User: A lone tryptophan marks this site on a Purpureocillium cyanovirin-N domain-containing protein.

Target: MLPVTLTPTAMLGLFAAAAAQLTSQCQFVRFSPGFDPNDPISYTARCARVPGEPAEVCSELRLEHCFTNNDGSLGAAIDDNAERFTSSCPSCNVDSSGTIMFCICERLSKSYVYTSIRLGDFITVHDGLLACTTTVARQISECPVSWIGGPPRRRHFVG

Starting minibinder: MLEYEVETQKWKNEKGDLLELKSKVKVVGDVILAIEIIFNEKKPSLVRIHLVTKKGLTTKTYKAKNEKEIEELIEKYEKKFEELVKEYKKE

The two are predicted to dock like this:
Amino acid sequence: MLPVTLTPTAMLGLFAAAAAQLTSQCQFVRFSPGFDPNDPISYTARCARVPGEPAEVCSELRLEHCFTNNDGSLGAAIDDNAERFTSSCPSCNVDSSGTIMFCICERLSKSYVYTSIRLGDFITVHDGLLACTTTVARQISECPVSWIGGPPRRRHFVG
Amino acid sequence: MLEYEVETQKWKNEKGDLLELKSKVKVVGDVILAIEIIFNEKKPSLVRIHLVTKKGLTTKTYKAKNEKEIEELIEKYEKKFEELVKEYKKE
Repeated sequence: MLPVTLTPTAMLGLFAAAAAQLTSQCQFVRFSPGFDPNDPISYTARCARVPGEPAEVCSELRLEHCFTNNDGSLGAAIDDNAERFTSSCPSCNVDSSGTIMFCICERLSKSYVYTSIRLGDFITVHDGLLACTTTVARQISECPVSWIGGPPRRRHFVG
Repeated sequence: MLEYEVETQKWKNEKGDLLELKSKVKVVGDVILAIEIIFNEKKPSLVRIHLVTKKGLTTKTYKAKNEKEIEELIEKYEKKFEELVKEYKKE
């Protein structure tokens, strides 16, 4: 395992913001990057049905209809008719906490940019199910196993 | 500014195989190298490499048999990235 984490370190200190539902109600389980046609780009989390209570739901939110690529900048999709961002953002991953999604996205100029979006600003929780404006996650009965249990593999580079 | 990230995630696919994703990304201006490594049951399986230049994006997928092959691919493309960054900075 390479125990390297990119941490956005410069954001805090301006205001106490209300915690997003995603980060306050959910435990990140996995992100599927869409390598396998049978496992499309998706976000899975275990979320409290009610904030602060122990009952939880595991759900998987398909992301292809949640976001759009606006000239290299990711934003929320307004409806199901929006072009899927995956057609112009061929590589997406999340940080280790499942908070920020980073993608390589095509601009209108046909150049590419490495860009990001804060998932908690757009993913909400409703009775334990993840949702975005266009999509409600499906409940899954057996949460995917998320483990990093073996000895870590190491390398970190900073430019 | 050069930035390098490694992200690690684990999940099970529909067949029940344990998968692990590691990614490495380097960005200098318009030059991007992203390396995505999939392990299946703790063994190397796939390496997907995205390379961005002003000419556009290329994506190549490799089957990797062992960690040595992964390291060779990483070294090859990191060297190529450095050369592309050098050309980028001349412009």

Reply: Every structure here is predicted, and each binding outcome is computed from it rather than measured.

User: What does E5Y+K12R+E36A+R48F do? Binder Glu36 and Arg48 touch target Phe35, and Glu36 hydrogen-bonds to target Ser91.

Reply: It is predicted to weaken binding. The binder docks differently, with Ala36 against target Tyr114 and Phe48 against target Phe102. Losing the original contacts may be the cost.

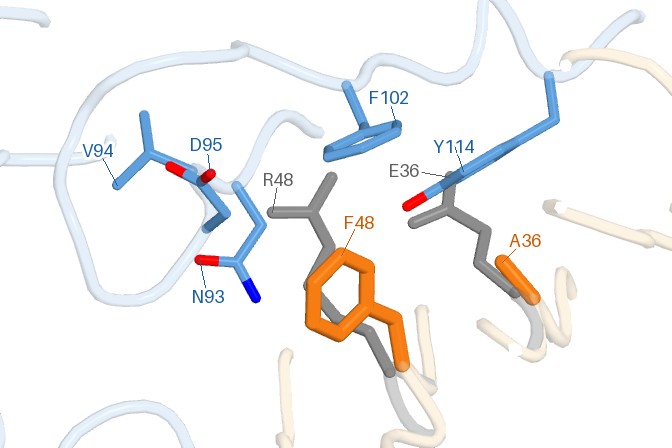
R48F and E36A near target Phe102 and Tyr114, with the old binder overlaid on the new pose (old side chains gray, new orange, target blue). These views use one predicted model apiece and draw its polar contacts as dashes; only those that persist from model to model count as bonds in the text.

User: And H50F? Binder His50, in strand 4, rests against target Ser91 and Ile104.

Reply: Predicted affinity rises. Phe50 keeps both partners and adds target Pro90, whose nonpolar ring probably suits phenylalanine better than histidine. This mutant becomes the parent sequence.

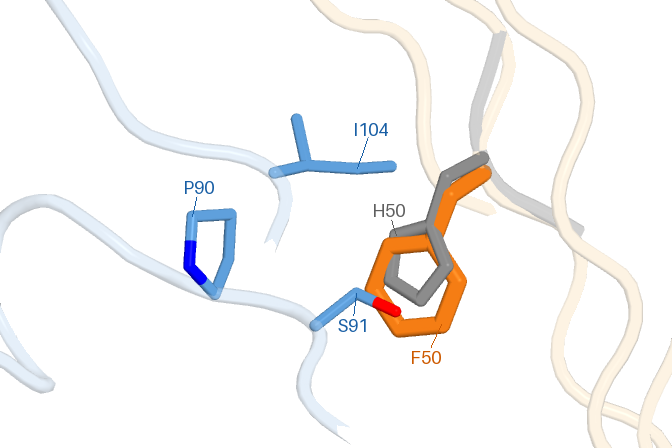
H50F beside target Pro90, Ser91 and Ile104.

User: What about L2I+T8W+L21I+I32V? Binder Leu2 meets target Tyr114, Leu21 meets target Pro33, and Ile32 covers target Ile104, Val113 and Tyr114.

Reply: It is computed to be strongly unfavorable, and no reliable pose emerges. Reshaping three hydrophobic contacts may spoil the fit, though the bulky Trp8 could also contribute.

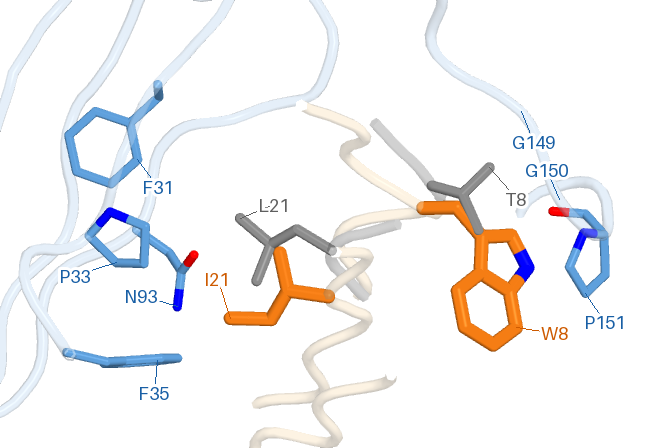
T8W and L21I with target Phe31, Pro33 and Gly149.

User: How does L57S fare? Binder Leu57, in strand 5, lies against target Pro90 and Tyr112.

Reply: Predicted affinity falls sharply, and the binder cannot be placed with confidence. Serine is probably too small and polar to cover those rings.

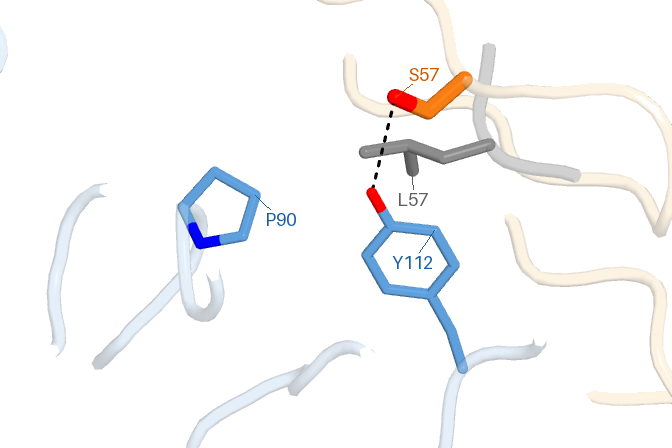
L57S beside target Pro90 and Tyr112.

User: And W11Q, where the binder's strand 1 tryptophan leans on target Arg30?

Reply: This mutant is predicted to bind more weakly. The binder shifts, and Gln11 only grazes target Val145 and Trp147. A broad aromatic face likely suits the arginine better.

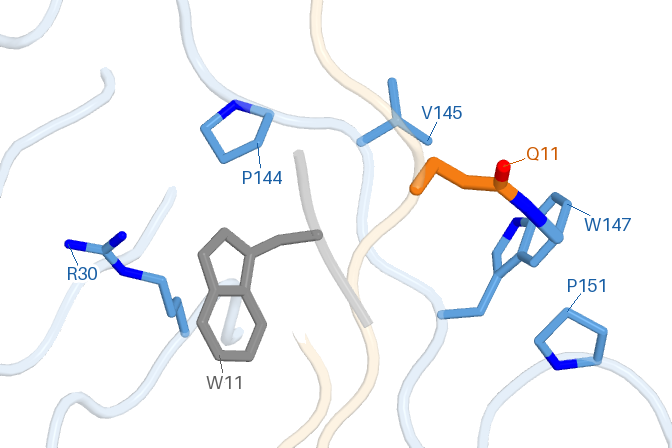
W11Q among target Arg30, Val145 and Trp147.

User: What of E7F+T8G+F39Y+R48F? Binder Glu7 touches target Pro152, and Arg48 touches target Phe35.

Reply: The set is predicted to be beneficial and is carried forward. In a shifted pose, Phe7 meets target Ser96 and Val158, Phe48 retains target Phe35, and binder Gln9 settles against target Arg30 and Phe31. Gly8 and Tyr39 make no lasting contact. Better packing along strand 1 may explain the gain.

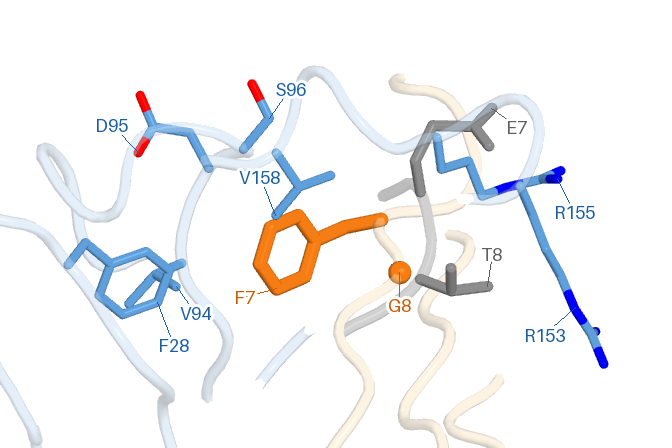
E7F and T8G near target Phe28, Ser96 and Val158.

User: And E5Q+S23A+I38K? Binder Glu5 has no steady partner, Ser23 contacts target Asn93, and Ile38 brushes target Phe35.

Reply: Together they are predicted to strengthen binding, giving a new parent sequence. The pose moves, and Gln5 lies against target Phe102 and hydrogen-bonds to target Tyr114, while Phe7 gains target Asn93 and Phe102. Ala23 and Lys38 hardly reach the target, so strand 1 may again be responsible, although no substitution is isolated.

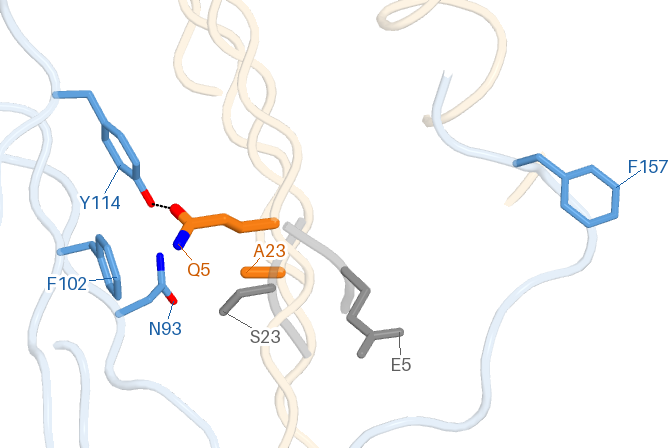
E5Q and S23A with target Asn93, Phe102 and Tyr114.

User: What does Q9F do? Binder Gln9 rests on target Phe31 and hydrogen-bonds to its backbone.

Reply: It is predicted to be deleterious. Phe9 meets target Phe28 instead, and binder Trp11 loses target Ser146. The ring cannot replace the amide's hydrogen bond, which probably matters more than added bulk.

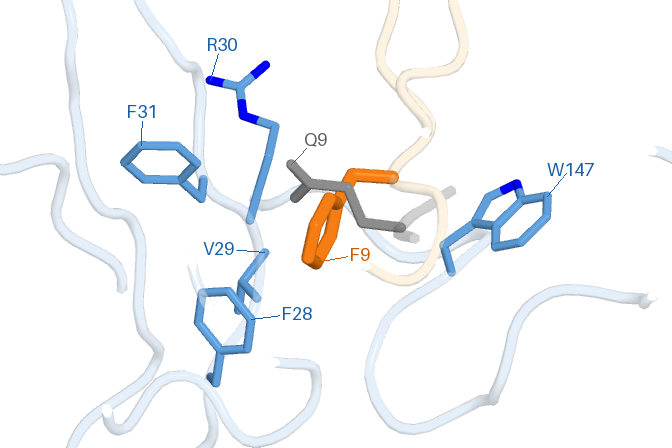
Q9F beside target Phe28 and Phe31.

User: How about K10R+V27A+L57W? Binder Lys10 pairs backbones with target Trp147, Val27 touches target Tyr114, and Leu57 covers target Pro90 and Tyr112.

Reply: The mutant is predicted to bind far more weakly, with no dependable pose. Tryptophan may crowd the leucine's place while alanine leaves a gap, but their effects cannot be separated.

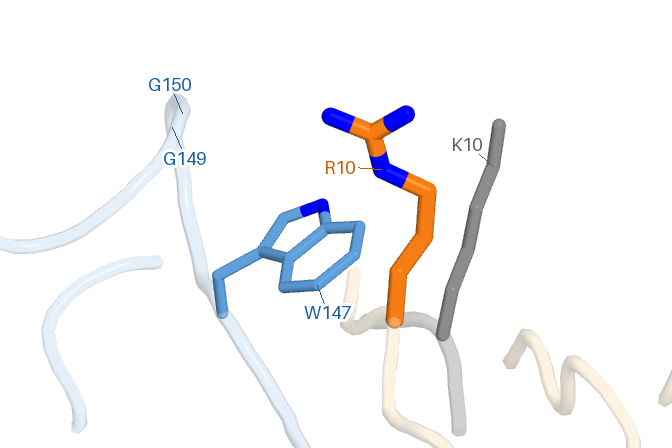
K10R near target Trp147 and Gly149.

User: And F48R+F50H+V52Y? Both binder phenylalanines touch target Phe35, Phe50 also meets target Pro90 and Ser91, and Val52 meets target Tyr112.

Reply: This is computed to be unfavorable. Tyr52 adds a hydrogen bond to target Tyr112's backbone and Arg48 keeps target Phe35, but His50 retains only target Ser91. That loss fits the earlier preference for phenylalanine.

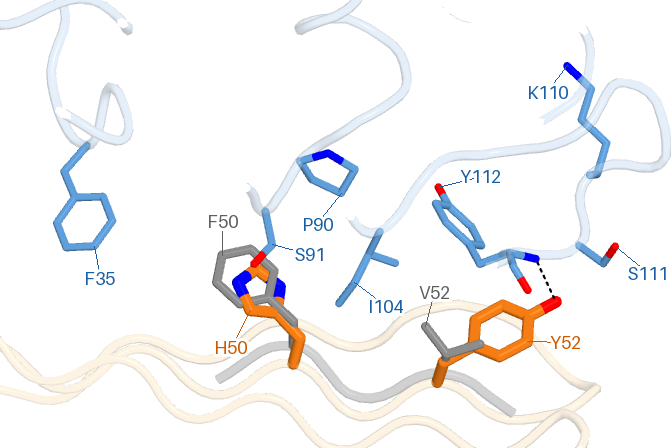
F50H and V52Y with target Pro90, Ser91 and Tyr112.

User: What about V6I+Q9T+K22T+F50H? Binder Val6 and Lys22 make little or no contact, whereas Gln9 holds target Phe31 and Phe50 covers target Pro90.

Reply: Predicted affinity falls. The binder shifts, Thr9 trades the hydrogen bond for contact with target Phe28, and His50 again keeps only target Ser91. Either loss could account for it.

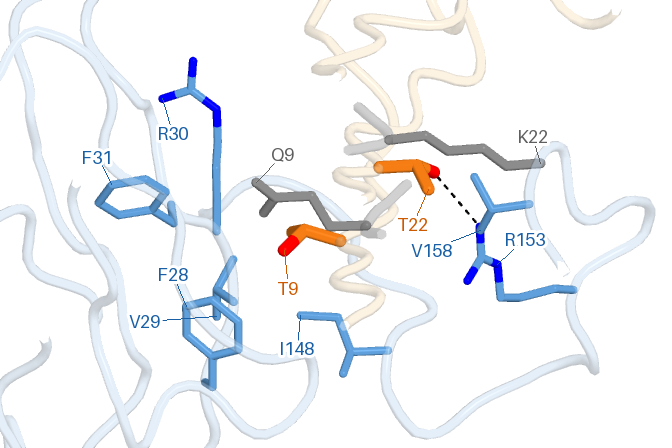
Q9T and K22T near target Phe28, Arg30 and Phe31.

User: And V6I+F7L+L57I? Binder Val6 skims target Pro151, Phe7 spans target Asn93 to Asp95 and Phe102, and Leu57 bridges target Pro90 and Tyr112.

Reply: It is predicted to weaken binding greatly. In a shifted pose, Ile6 takes over target Asn93 and Val94, Leu7 moves to target Ser96 and Gly149, and binder Gln5 loses its partners. Ile57 misses target Pro90, suggesting that shape matters as well as hydrophobicity.

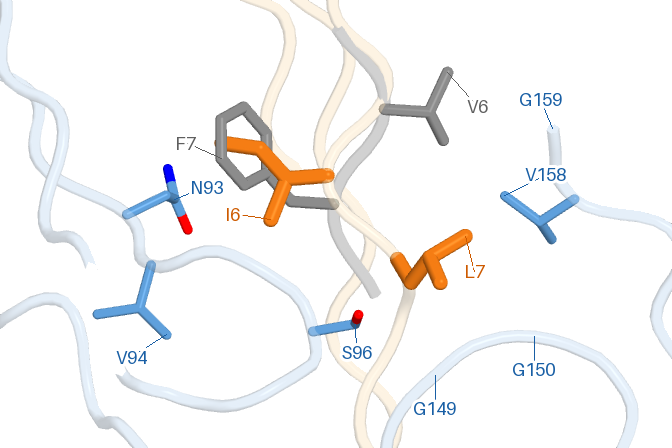
F7L and V6I beside target Asn93, Val94 and Ser96.

User: How does Y4K+F7S+W11Y fare? Besides Phe7, it replaces binder Tyr4, which grazes target His156, and Trp11, which meets target Arg30 and Ser146.

Reply: It is predicted to be deleterious. Tyr11 keeps both partners and Lys4 reaches target Phe102, but the pose shifts, Ser7 touches only target Ser96, and Gln5 loses its contacts. Removing the ring at position 7 is a plausible cause.

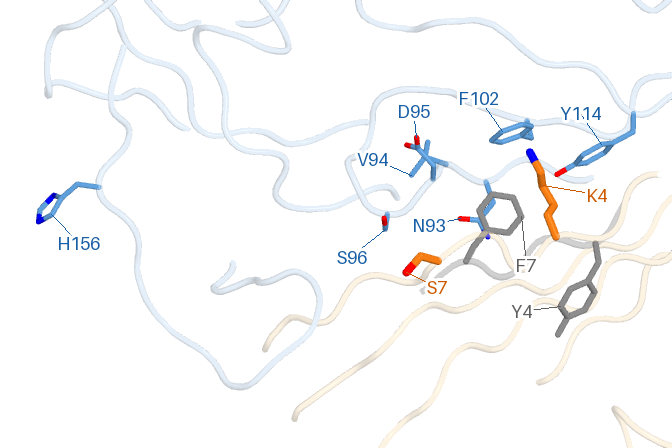
F7S and Y4K with target Ser96, Phe102 and His156.

User: And Q5E+F48R+F50S? Binder Gln5 engages target Phe102 and Tyr114, while the phenylalanines together cover target Phe35, Pro90 and Ser91.

Reply: Predicted affinity falls, although Glu5 forms a salt bridge with target Arg155 and Arg48 hydrogen-bonds to target Pro33's backbone. These apparently cannot repay Gln5's lost contacts and a Ser50 that scarcely reaches the target.

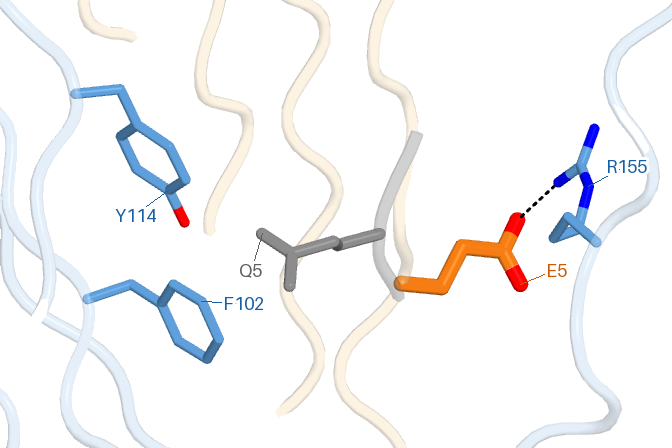
Q5E among target Phe102, Tyr114 and Arg155.

User: What about Y4K+A23I+F48R? Binder Tyr4 and Ala23 only brush target His156 and Asn93, respectively, and Phe48 rests on target Phe35.

Reply: This mutant is predicted to bind more tightly and is kept. Ile23 reaches target Pro33 and Asn93, plausibly filling a gap. Arg48 stays on target Phe35 and hydrogen-bonds to target Gly34's backbone, while Lys4 has no steady partner. Binder Gln5 and Phe7 also rearrange their contacts, so no single substitution earns the credit.

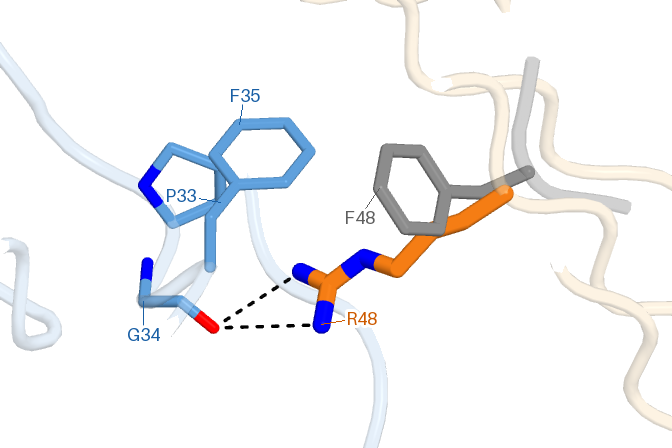
F48R beside target Pro33, Gly34 and Phe35.

User: Which design is best overall?

Reply: That mutant, predicted to bind far more tightly than the start: MLEKQVFGQKWKNEKGDLLELKIKVKVVGDVILAIEIKYNEKKPSLVRIFLVTKKGLTTKTYKAKNEKEIEELIEKYEKKFEELVKEYKKE

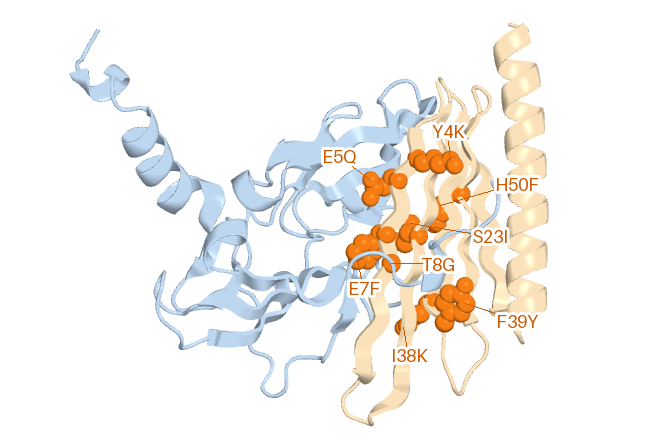
The final complex, with the target pale blue, the binder pale orange and changed side chains as orange spheres.

User: What does this target want from a binder?

Reply: The predictions favor a first strand whose residues 8, 10 and 12 pair backbones with target Gly149, Trp147 and Val145. Single substitutions support Gln9's amide for target Phe31's backbone, Trp11's ring for target Arg30, and nonpolar Phe50 and Leu57 around target Pro90.

Combined substitutions suggest, less firmly, an amide at binder position 5, an aromatic ring at 7, and aliphatic side chains at 21 and 23 for target Pro33 and at 27 and 32 for target Tyr114. Position 48 accepts arginine or phenylalanine, depending on context.

The predictions disfavor polar replacements at 50, smaller residues at 7, reshaping Leu57, and giving up Gln9's hydrogen bond.